# Nanobody edits against ribosomal protein bL9

The target is the bacterial large ribosomal subunit protein bL9: MKRVKVIMNDGKIVEVKYGYANYLIKMGLAQVYSESKIKEMEYQKKILLEKQERQKKKALELKSKLEKEKISFLVKVGEDNRMYGSITNKDIAEKLKEKGYDIDRKSILLEEPIRAIGSYTIPIKLHSEVIAEIKVKVEKE

The starting nanobody, numbered sequentially along its chain: QVQLQESGGGLVQPGGSLRLSCAASGSDFSGNTNGWYRQPPGKQREWVATIFRRGTTKYADSVKGRFAISRDNAKNTVYLQMNDLKPEDTAVYYCNAWIGFDKSWGQGTQVTVSS

Modelled complex:
Amino acid sequence: MKRVKVIMNDGKIVEVKYGYANYLIKMGLAQVYSESKIKEMEYQKKILLEKQERQKKKALELKSKLEKEKISFLVKVGEDNRMYGSITNKDIAEKLKEKGYDIDRKSILLEEPIRAIGSYTIPIKLHSEVIAEIKVKVEKE
Amino acid sequence: QVQLQESGGGLVQPGGSLRLSCAASGSDFSGNTNGWYRQPPGKQREWVATIFRRGTTKYADSVKGRFAISRDNAKNTVYLQMNDLKPEDTAVYYCNAWIGFDKSWGQGTQVTVSS
């Protein structure tokens, strides 16, 4: 009885009887095994991994640029140095855009709006594993 | 200025757990944001988790649901509970702290997850 190899949907290569192989392929549970198919799958995996590495590298390059920046806000304050308003992640994103950085405000990890003058280091999530830390200075007009 | 020292690293099997500690001296954590980072072998240091001054936490996608950052201000200690550890979690783990523009790092603790 002839046995053939198939590629299961989880990527495992199994050797089964010919009739069962045909059943698995017909039901969409496996694919026909071939040397060229395996090489194509390996090539596509390599391309995907290279793309992911390139995206992380771009995030690291952007991190390096952002961490050299210092953005400033001039604000009006009351008697206790409290601001009449607040600085939000939207405001930070707008200030960064003025400097040429197109940063999604949702990526700016501001726990709460800034309501006092001072020096703040604000994390920006550029990638699942890349955080840039920007310097934000809030100063009295 | 905050001085930081990590501990709790070690060798663990896949699926295991470790709890890392980061003890501060010189001043308390009041007003600090704390983070955990890791440096895998041959790779650059990467972000793992952050705990903000008011206790909000954020995580890298690769550890979300498996790792938990916490802080005990009375003990001036930040923790990283690491569950369901995987070989790719093998790295030197560093904690940091900052207030304003001042940032301090610990010396690191080795975590090895061997199959």

All structures and outcomes here are model predictions, and none has been checked by experiment.

## Round 1: G100V

With the starting nanobody as the reference, what does G100V in CDR3 do?

It is predicted to bind far worse. The backbone of G100 hydrogen-bonds to target strand residue T121, whereas the valine variant has no reliable pose. A side chain may crowd this close approach.

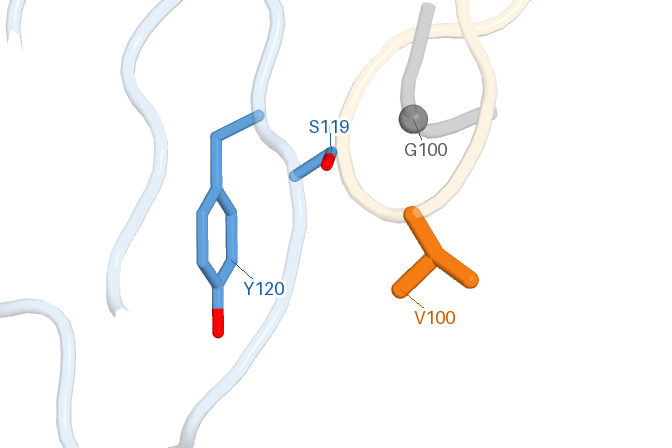
G100V near target S119 and Y120, with the old residue gray, the new one orange and the target blue. The close-ups each come from a single predicted structure, whose polar contacts are dashed; the text follows the consensus of the predictions, so the two can differ.

## Round 2: F101N

How does asparagine fare in place of CDR3's F101?

The variant ranks far lower. F101 rests against target strand residues K70, S119, Y120, K135 and V136, and with asparagine the binder cannot be placed confidently. A small amide probably cannot cover this broad patch.

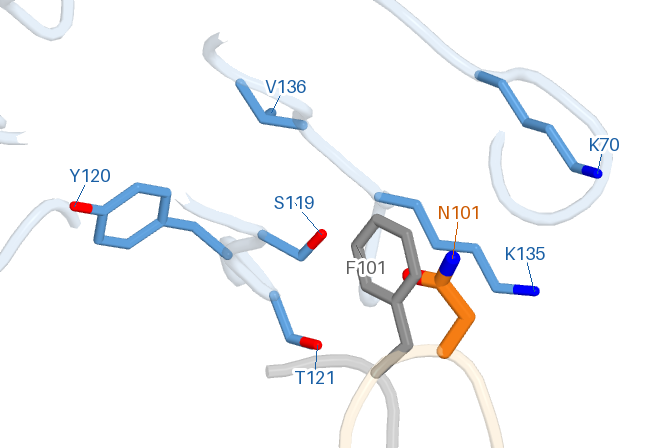
F101N with target K70, S119, Y120, T121, K135 and V136.

## Round 3: T56Y

What follows from T56Y in CDR2?

The edit is expected to hurt. T56 packs against target loop residue E111 and hydrogen-bonds to it through both backbone and side chain. Tyrosine keeps only the packing, perhaps because its hydroxyl sits too far out.

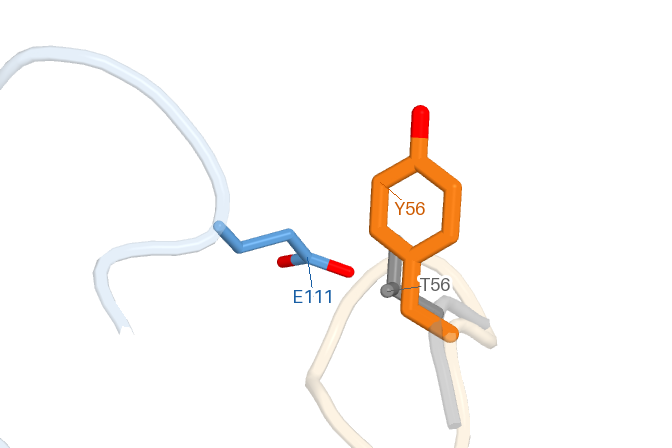
T56Y beside target E111.

## Round 4: W98R

Does W98R in CDR3 change the ranking?

It stays about level, and the reference is kept. W98 lies against target T121 and E133. Arginine gives up T121 but adds a salt bridge to E133, so the loss and gain may cancel.

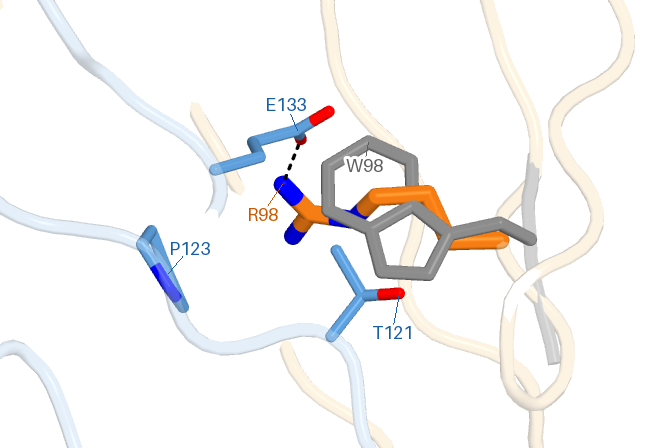
W98R with target T121, P123 and E133.

## Round 5: R54Q

What happens when CDR2's R54 becomes glutamine?

R54Q is expected to be a much weaker binder. R54 nestles against target E111 and E112, with a backbone hydrogen bond to the former and a salt bridge to the latter. Neutral glutamine yields no dependable pose, suggesting that this acidic loop favors a positive partner.

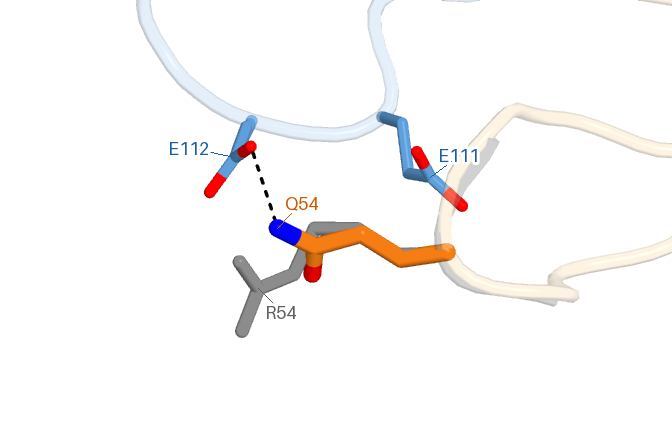
R54Q beside target E111 and E112.

## Round 6: N32Q

What is the effect of N32Q in CDR1?

It is predicted to bind better and becomes the reference. Neither amide touches the target consistently, and elsewhere binder W98 loses its packing against target E133. These contacts do not explain the gain.

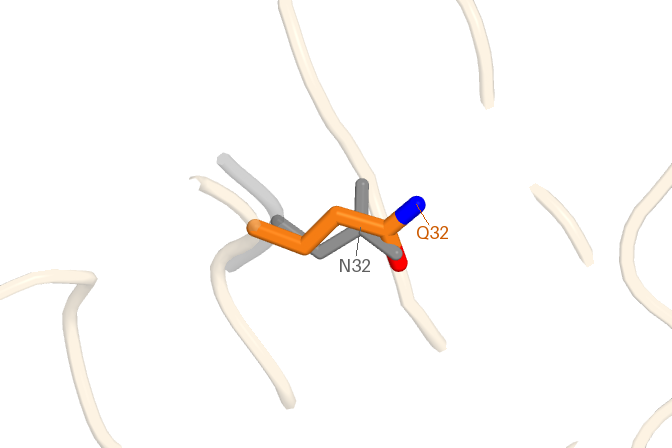
N32Q, with no target residue close enough to draw.

## Round 7: F52R

With N32Q carried forward, how does F52R in CDR2 compare?

It is computed to be strongly unfavorable. F52 sits against target L109, E111 and P123, while the arginine variant has no convincing placement. Despite the nearby glutamate, the leucine and proline probably call for a nonpolar neighbor.

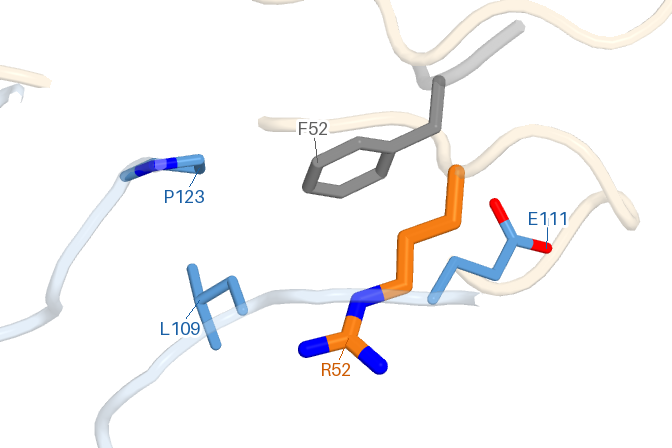
F52R with target L109, E111 and P123.

## Round 8: F101L

What does leucine do at binder position 101?

F101L ranks far below the reference. The phenyl ring's fit against the target strands gives way to an uncertain pose. Leucine is also hydrophobic, so that property alone seems insufficient.

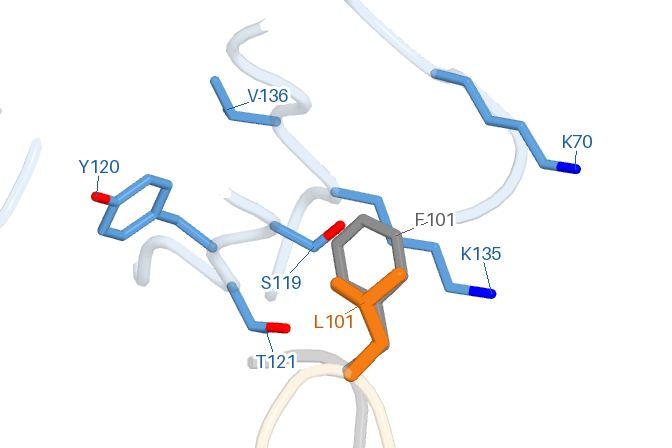
F101L with target K70, S119, Y120, T121, K135 and V136.

## Round 9: G100V

How does G100V fare in the N32Q background?

Again it is predicted to bind far worse. G100 now also makes a backbone-to-backbone hydrogen bond with target T121, and valine again leaves the pose unresolved. Pairing backbones may leave little room for a branched side chain.

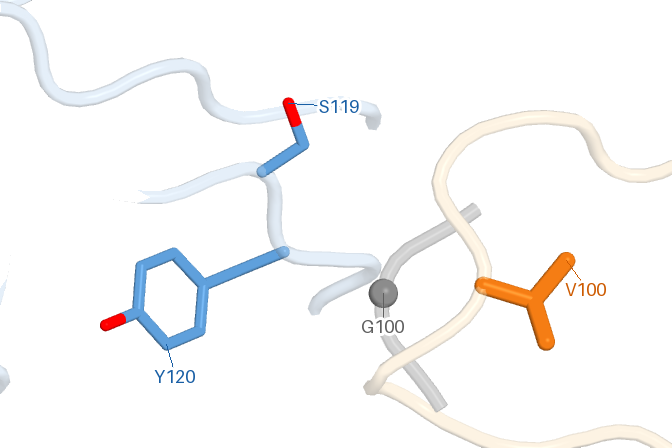
G100V near target S119 and Y120.

## Round 10: F101I

What about isoleucine in place of binder F101?

The edit is expected to hurt greatly. No trustworthy pose replaces the ring's packing around target Y120 and V136. Like leucine, isoleucine lacks a flat aromatic face, which may be what this patch needs.

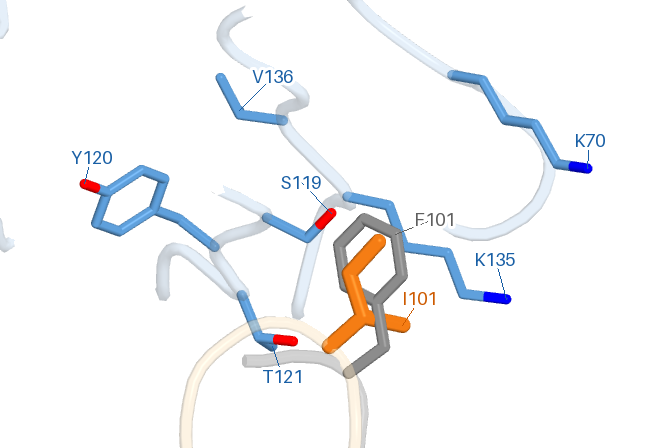
F101I with target K70, S119, Y120, T121, K135 and V136.

## Round 11: F101H

How does histidine compare at binder position 101?

F101H is expected to be a far weaker binder. Where phenylalanine spans the target strands, histidine gives no settled pose. Its ring is aromatic but probably too small or too polar.

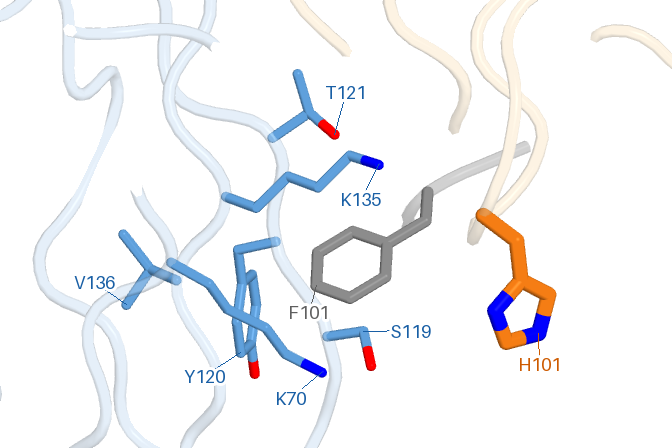
F101H, laid onto the earlier design's pose, with target K70, S119, Y120, T121, K135 and V136.

## Round 12: G100A

What does adding a methyl group with G100A do?

This edit is computed to be highly unfavorable. Glycine's backbone bonds to target T121 give way to an unreliable pose, as with valine. The position may have no room for a side chain, or may need a backbone shape that only glycine adopts easily.

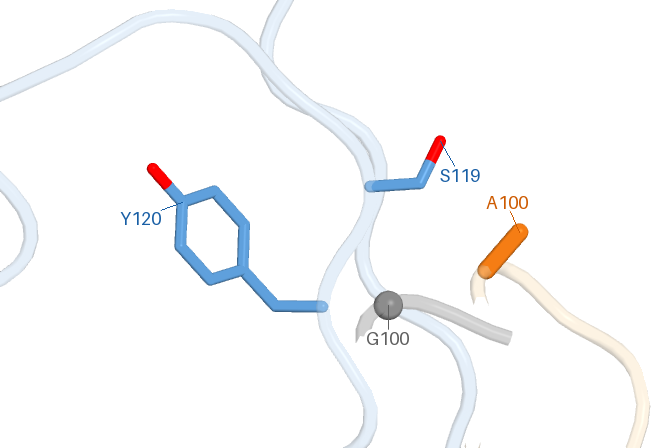
G100A near target S119 and Y120.

## Round 13: F52L

How does leucine fare at CDR2 position 52?

F52L ranks higher and joins N32Q in the reference. Leucine meets the same target residues as phenylalanine, L109, E111 and P123, and may fit them more comfortably while staying nonpolar.

The binder's framework contacts also shift. W47 trades a backbone hydrogen bond with target E129 for packing on E129 and V130, and binder A60 settles against E129. Binder E46 no longer touches E129, easing a like-charge encounter, which may contribute.

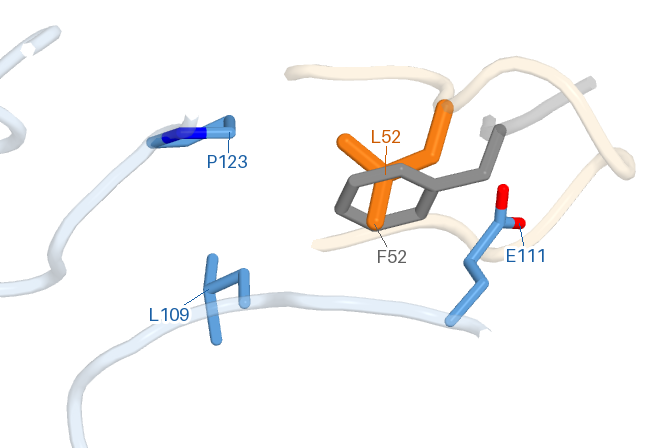
F52L with target L109, E111 and P123.

## Round 14: T33S

What does T33S in CDR1 do to this new reference?

Predicted binding is essentially unchanged, so the edit is not kept. T33 has no lasting target contact, and serine only grazes target P123.

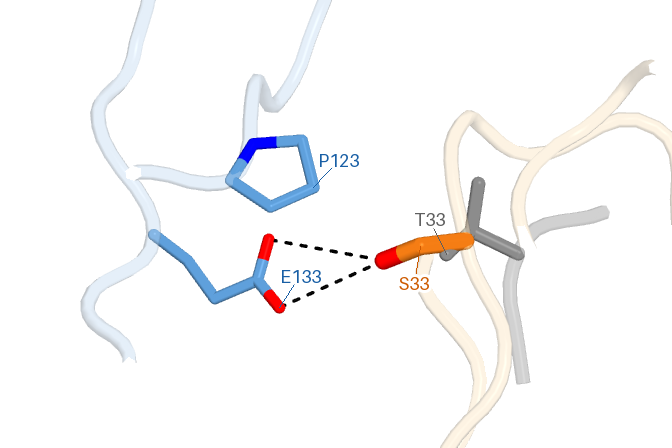
T33S near target P123 and E133.

## Round 15: T56S

What happens with serine at CDR2 position 56?

T56S ranks about the same, and threonine stays. Serine preserves the hydrogen bonds and packing with target E111. Taken with the tyrosine result, this suggests that a hydroxyl near the backbone matters more than threonine's methyl.

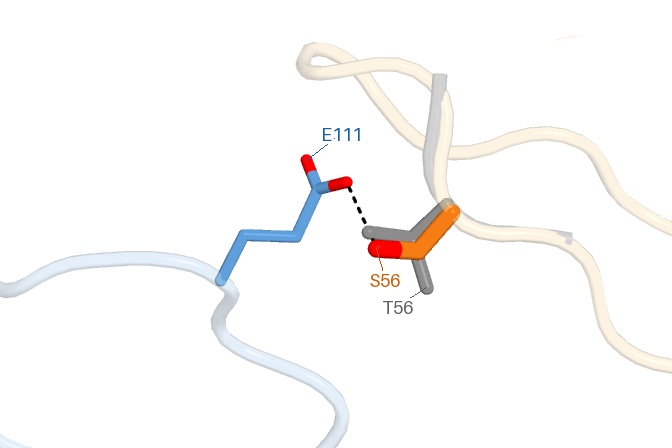
T56S beside target E111.

## Round 16: F101W

How does tryptophan compare at binder position 101?

It is computed to be roughly neutral, leaving the reference unchanged. F101 by now also reaches target K137. Tryptophan keeps most of that packing, losing target V136 but hydrogen-bonding to the backbone of target Y120. A large aromatic face seems to be the shared requirement.

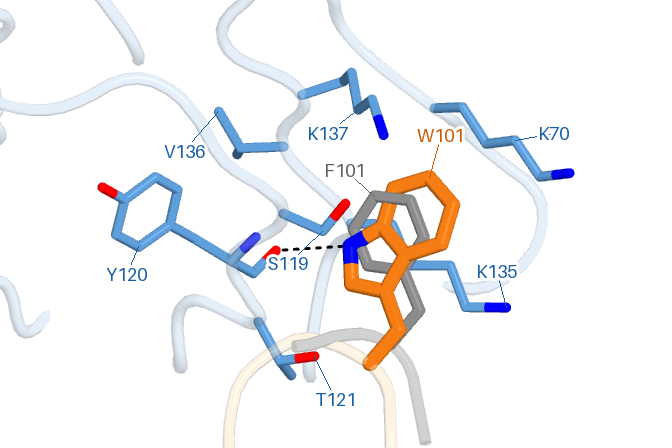
F101W with target K70, S119, Y120, T121, K135, V136 and K137.

## Round 17: N34S

What is the effect of N34S in CDR1?

It is expected neither to help nor to hurt, and is not adopted. Neither asparagine nor serine stays in contact with the target.

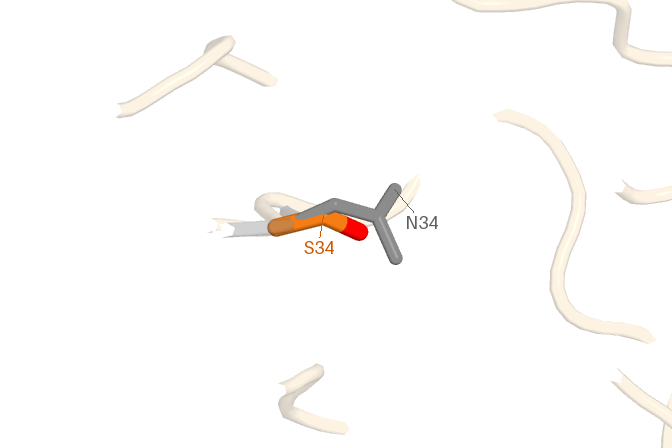
N34S, with no target residue close enough to draw.

## The resulting design

The best design carries N32Q and F52L, has a confidently modelled interface and is predicted to bind far better than the start: QVQLQESGGGLVQPGGSLRLSCAASGSDFSGQTNGWYRQPPGKQREWVATILRRGTTKYADSVKGRFAISRDNAKNTVYLQMNDLKPEDTAVYYCNAWIGFDKSWGQGTQVTVSS

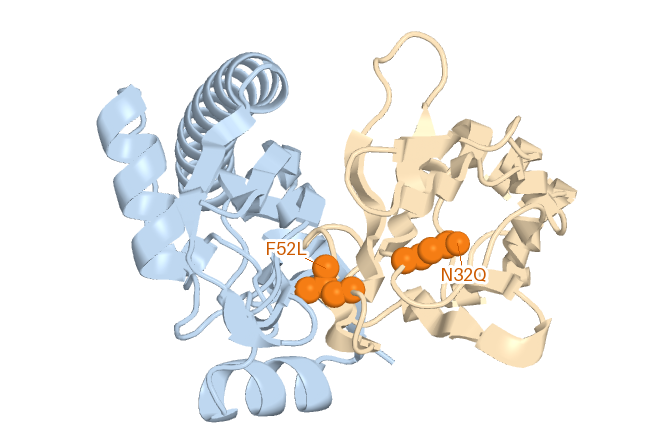
The final complex, with the target pale blue, the binder pale orange and the changed side chains as orange spheres.

## What bL9 wants from a binder

Along the target's strands, the predictions favor glycine at binder position 100, pairing with target T121, and a large aromatic at 101, either phenylalanine or tryptophan. Binder position 98 accepts tryptophan or arginine beside target E133.

At the target's acidic E111 and E112 loop, they favor arginine at binder position 54 and threonine or serine at 56. Binder position 52 prefers a nonpolar side chain against target L109 and P123, with leucine ahead of phenylalanine. Glutamine is favored at binder position 32, though no contact explains why.

Other modelled contacts were never probed by edits. Binder Y37 and K103 engage target E133, binder E46 pairs with target K56, and binder W47, A60, D61 and S62 meet the target between K125 and I131.

In the binder, the predictions argue against even a small side chain at 100, smaller or nonaromatic residues at 101, losing the charge at 54, arginine at 52 and a bulky ring at 56.